# Binder design review: Xenorhabdus Fic

The target was the cell division protein Fic from Xenorhabdus.

Target sequence: MSVEMSVQMSEENSQPLNATSQKILSLIANQPSITISQLADDLSVNPRTIERNIKVLQENGLLIQVGAKKGGYWRIR

Starting binder sequence: SLAMIRAEVERVRSRVEEHKKMPVVKSLSYISLADNLLRIAESSEDEERARHVLDYAEQILRRIRRLAQ

Predicted complex (target, then binder):
Amino acid sequence: MSVEMSVQMSEENSQPLNATSQKILSLIANQPSITISQLADDLSVNPRTIERNIKVLQENGLLIQVGAKKGGYWRIR
Amino acid sequence: SLAMIRAEVERVRSRVEEHKKMPVVKSLSYISLADNLLRIAESSEDEERARHVLDYAEQILRRIRRLAQ
Repeated sequence: MSVEMSVQMSEENSQPLNATSQKILSLIANQPSITISQLADDLSVNPRTIERNIKVLQENGLLIQVGAKKGGYWRIR
Repeated sequence: SLAMIRAEVERVRSRVEEHKKMPVVKSLSYISLADNLLRIAESSEDEERARHVLDYAEQILRRIRRLAQ
């Protein structure tokens, strides 16, 4: 298992953004406090799809949640 | 001011356009995102929001540049 290589490559390599992730980041940029439920409604997808894409974005260092889930906002890096 | 931010938007847009001439395949989705973010920043009526979106576009441009190296 090459854990050290995986960590280093994750930090230095950006993976291509799929269409859903591009839309999520654009909506977040326009409304940083947007919720997962609102994203799902806007994009007409299941909330789990939004959660899965957000997890990937967070793992890639593109997105972080600031504050509480109900009263916080998204910051884009 | 919004006018200053919009001038900065055009400067960032010019740099993104340079990357479109010979784009690295892995950067194409980030170039598309940067274009959209610059449009959002340009059309914003709220100075703080416009600044925030522009700052994000600059972060995406940095990723584009890294991928092009």

Every effect came from comparing predicted complexes, so structures and outcomes alike were computed rather than measured.

## Step 1: R66->P

Computed binding went down with R66->P, in the binder's third helix. Neither residue kept a steady contact with the target, so the cost was probably indirect: proline lacks a backbone amide hydrogen and may have distorted the helix near binder residues R63 and L67. The starting design remained the baseline.

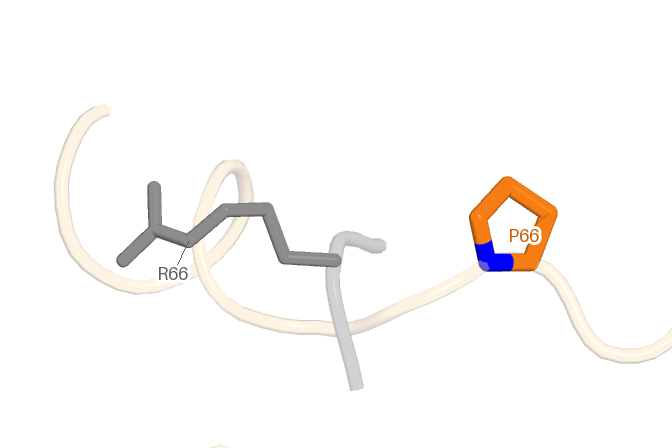
R66->P, with the old binder laid onto the new pose, the old side chain gray and the new one orange; target residues, blue in close-ups, are too distant to appear. Throughout, dashed lines are the polar contacts of just the one model drawn; the description keeps to bonds found in a majority of the models.

## Step 2: Q59->V

The change Q59->V, also in helix 3, was favored by the calculation and became the baseline. Valine lay against target R77, as glutamine had, while binder V53 drew back from target A29. A compact nonpolar group may have suited the aliphatic stem of R77 better than a flexible amide did.

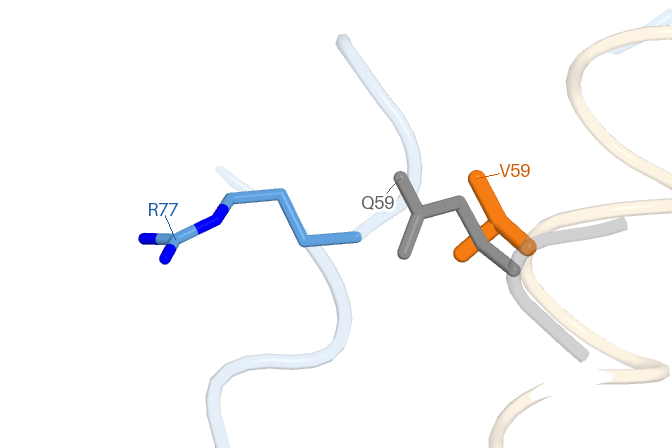
Q59->V beside target R77.

## Step 3: L33->H

Predicted affinity decreased sharply with L33->H in helix 2. Leucine had nestled against target L17 and L25, whereas the histidine variant could not be placed reliably on the target. A polar ring was probably a poor partner for these leucines, and the change was dropped.

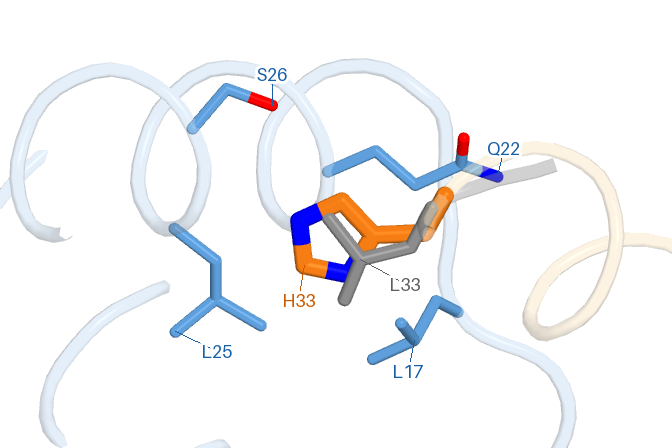
L33->H with target L17, Q22, L25 and S26.

## Step 4: R49->M

In helix 3, R49->M was predicted to be very harmful and was not kept. Arginine had only grazed target N30, and methionine brushed A29, N30 and P32. Farther away, binder Y56 lost its packing against target R75, and binder R63 lost a hydrogen bond to the backbone of target N13. These losses suggested a wider shift in the interface, although the faint local contacts did not explain it.

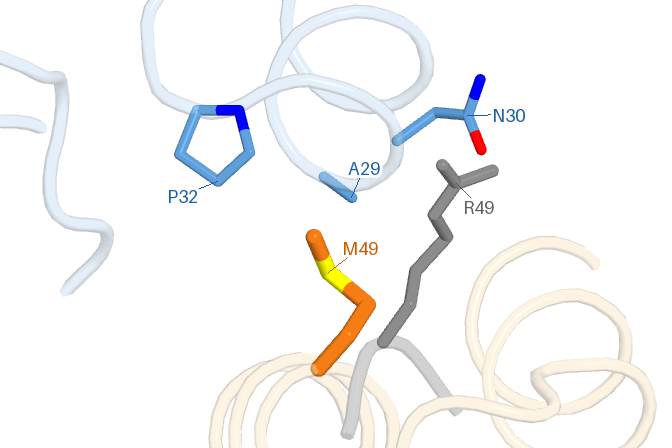
R49->M near target A29, N30 and P32.

## Step 5: V53->M

The calculation strongly disfavored V53->M, a turn farther along helix 3. Valine had been in light contact with target A29, and methionine left the binder's position uncertain. The longer side chain may have lacked room between the two proteins, so the baseline kept valine.

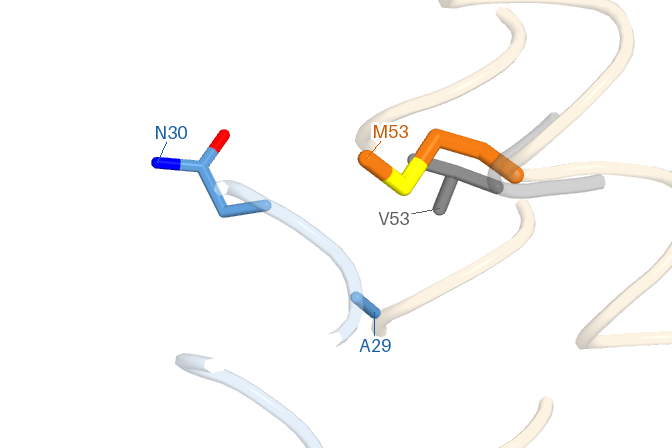
V53->M near target A29 and N30.

## Step 6: L33->F

L33->F was predicted to diminish binding greatly, and leucine stayed. Phenylalanine preserved the packing against target L17 and L25 and also reached S26. Binder V53 settled back onto target A29, but binder R63 lost its hydrogen bond to the backbone of target N13. The added contacts evidently did not ensure a better fit; the rigid ring may have been too bulky for this patch.

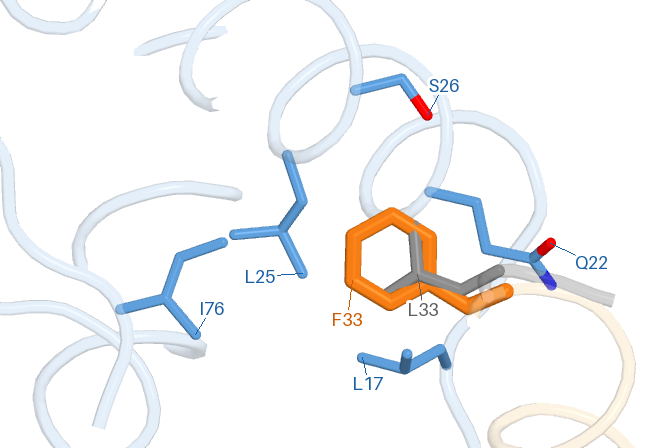
L33->F among target L17, Q22, L25, S26 and I76.

## Step 7: L67->I

Computed binding went up with L67->I, near the end of helix 3, and the change joined V59 in the baseline. Both isomers rested against target S14, so the contacts did not explain the gain. Branching closer to the backbone may have given a snugger fit to this target loop.

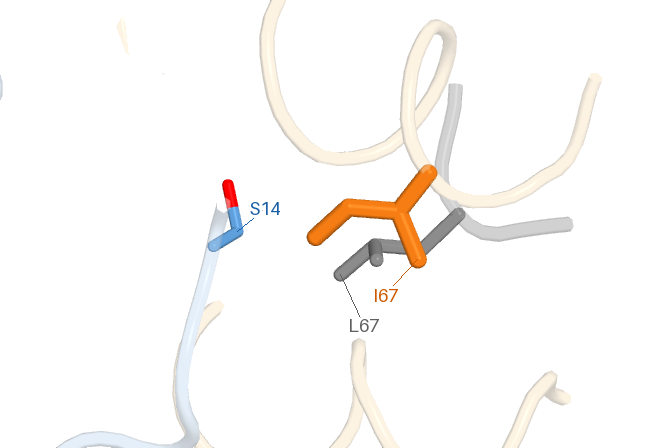
L67->I beside target S14.

## Step 8: S29->L

With S29->L in helix 2, predicted affinity decreased steeply. Serine had both touched target L17 and hydrogen-bonded to its backbone, while leucine yielded no dependable model of the complex. Leucine's side chain cannot form that bond and was probably too large for so close an approach. Serine was retained.

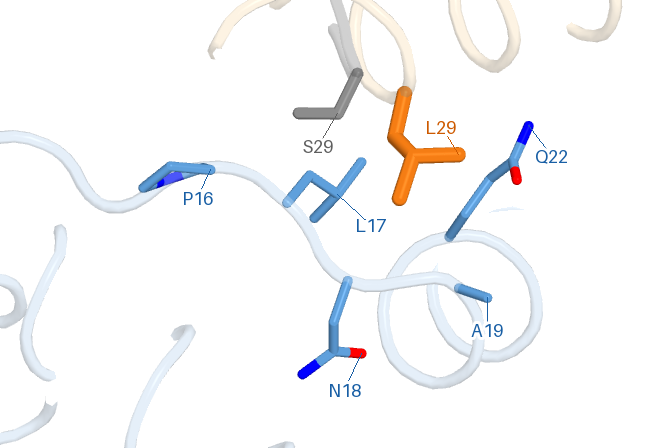
S29->L with target P16, L17, N18, A19 and Q22.

## Step 9: I67->E

I67->E was heavily disfavored by the calculation and was set aside. Glutamate still lay against target S14, and packing was gained between binder L33 and target L17 and between binder Y56 and target I28. The contacts thus gave no clear cause. One possibility was the cost of partly shielding a charge from water where leucine and isoleucine had both been accommodated.

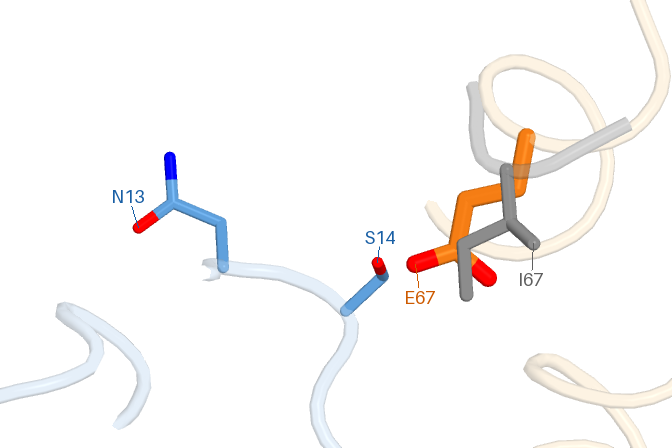
I67->E beside target N13 and S14.

## Step 10: Y56->N

In the middle of helix 3, Y56->N was predicted to boost binding, and it entered the baseline. Asparagine kept tyrosine's contacts with target A29 and I76. On helix 2, binder L33 now reached target S26, and binder L37 reached target A29. Removing the large ring may have let that neighboring helix sit closer to the target.

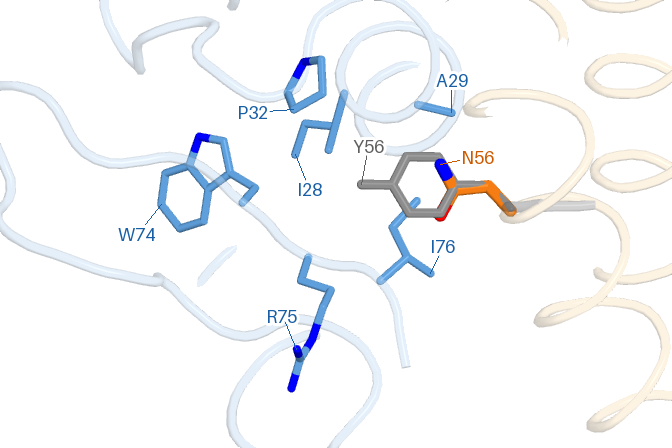
Y56->N with target I28, A29, P32, W74, R75 and I76.

## Step 11: L37->T

Computed binding went far down with L37->T in helix 2. Leucine had covered target S26 and A29, but with threonine no trustworthy arrangement emerged. Shorter, more polar and less suited to a helix, threonine probably could not bridge the gap to the target. The baseline was unchanged.

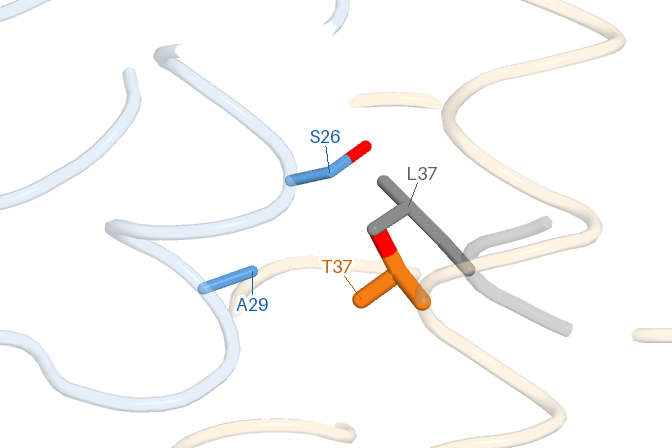
L37->T facing target S26 and A29.

## Step 12: V59->W

The change V59->W was predicted to be highly harmful, so valine stayed. It had contacted target I76 and R77, whereas tryptophan held only R77, and binder L37 came away from target S26 and A29. The large indole may have propped the interface open.

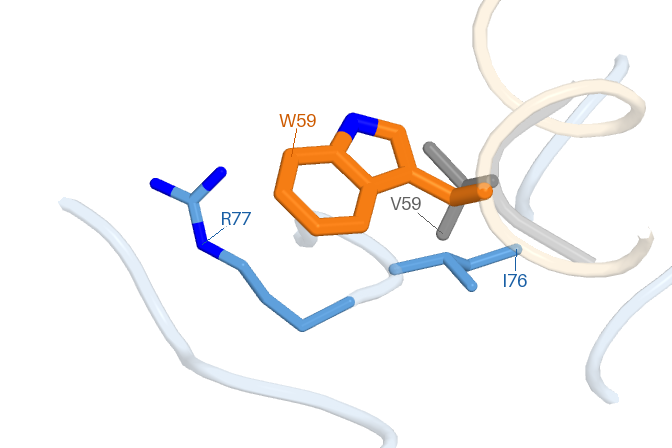
V59->W beside target I76 and R77.

## Step 13: I60->M

A large decrease in predicted affinity followed I60->M in helix 3, and it was not carried forward. Isoleucine had only skimmed target L62 and I76, yet methionine left the binding mode unresolved. Such light contacts did not account for the loss; isoleucine may also have helped hold the binder's own helices in register.

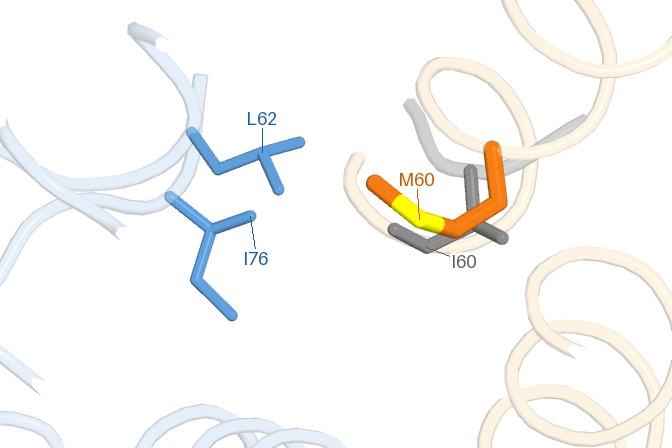
I60->M near target L62 and I76.

## Step 14: K26->T

K26->T in helix 2 was predicted to be harmless but offered no gain, so lysine remained. Lysine had brushed target E12, S14 and P16, and threonine brushed only S14 and P16. Binder R63 also lost its hydrogen bond to the backbone of target G61, with no evident net cost. Any attraction between lysine and target E12 appeared to matter little.

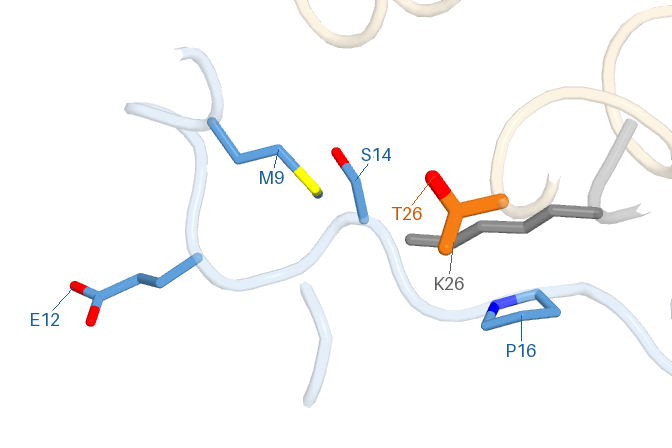
K26->T near target M9, E12, S14 and P16.

## Step 15: K26->R

Computed binding stayed about level with K26->R, and the baseline again kept lysine. Arginine preserved the positive charge but, of lysine's glancing contacts, retained only target S14. Together with the threonine result, this suggested a tolerant position at the rim of the interface.

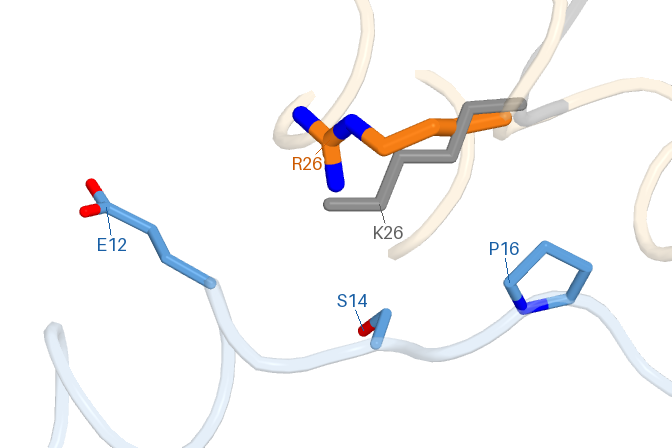
K26->R near target E12, S14 and P16.

## Step 16: R63->V

In helix 3, R63->V was predicted to diminish binding severely and was discarded. Arginine had hydrogen-bonded to target S14 and to the backbone of G61 and R77, while lying against L62. Valine managed only a faint touch on L62. It lacked both the reach and the hydrogen-bond donors to tie these target segments together, which likely explained the loss.

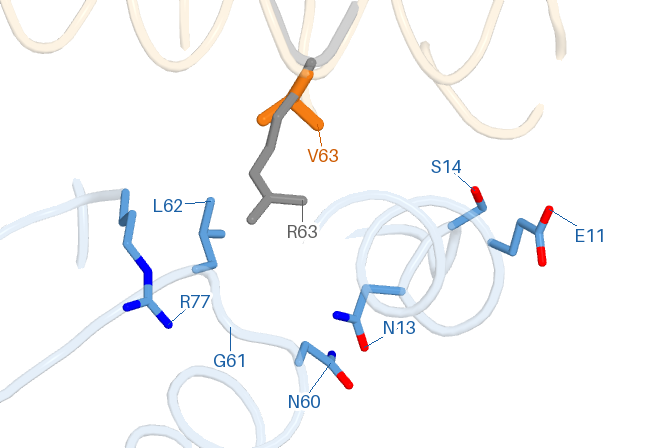
R63->V amid target residues including S14, G61, L62 and R77.

## Step 17: L33->N

The calculation disfavored L33->N by a wide margin, leaving the baseline as it was. Leucine had pressed against target L25 and S26, and the asparagine variant had no convincing placement. With histidine and phenylalanine also faring poorly, this site appeared to need both nonpolar character and a leucine-like shape.

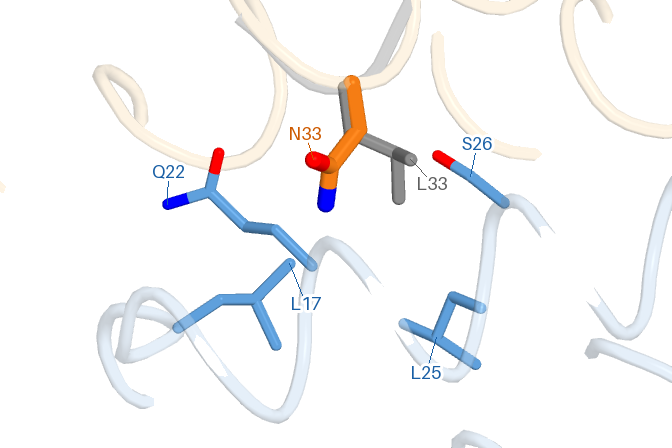
L33->N, with the variant laid onto the earlier design's pose, near target L17, Q22, L25 and S26.

## The final design and what the target favored

The best design of the series carried Y56->N, Q59->V and L67->I. Its predicted binding was far better than that of the start, and its interface was modelled with confidence.

Final binder sequence: SLAMIRAEVERVRSRVEEHKKMPVVKSLSYISLADNLLRIAESSEDEERARHVLDNAEVILRRIRRIAQ

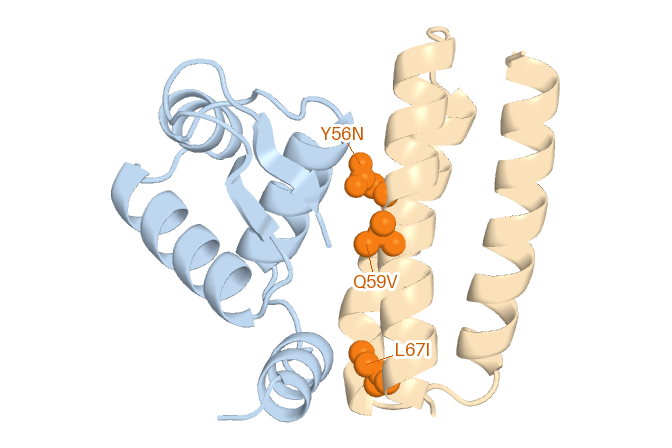
The whole final complex, with the target pale blue, the binder pale orange and the side chains that differ from the start as orange spheres.

On binder helix 2, the predictions favored leucines at 33 and 37 against target L25, S26 and A29, and a small hydrogen-bonding serine at 29 beside the backbone of target L17. Binder Y30 hydrogen-bonded to the backbone of target Q15, and binder N36 to target S26, though neither position was varied.

On helix 3, they favored arginine at 63 to link target S14, G61 and R77, and modestly sized side chains around it: asparagine at 56 against target A29 and I76, valine at 59 against I76 and R77, and isoleucine at 67 against S14. Binder R49, V53 and I60 were each preferred to methionine despite their light contacts, whereas position 26 tolerated both alternatives tried.

The calculations argued against added bulk at binder positions 29, 33 and 53, tryptophan at 59, polar replacements for the interface leucines, a short nonpolar residue at 63, glutamate at 67 and proline at 66.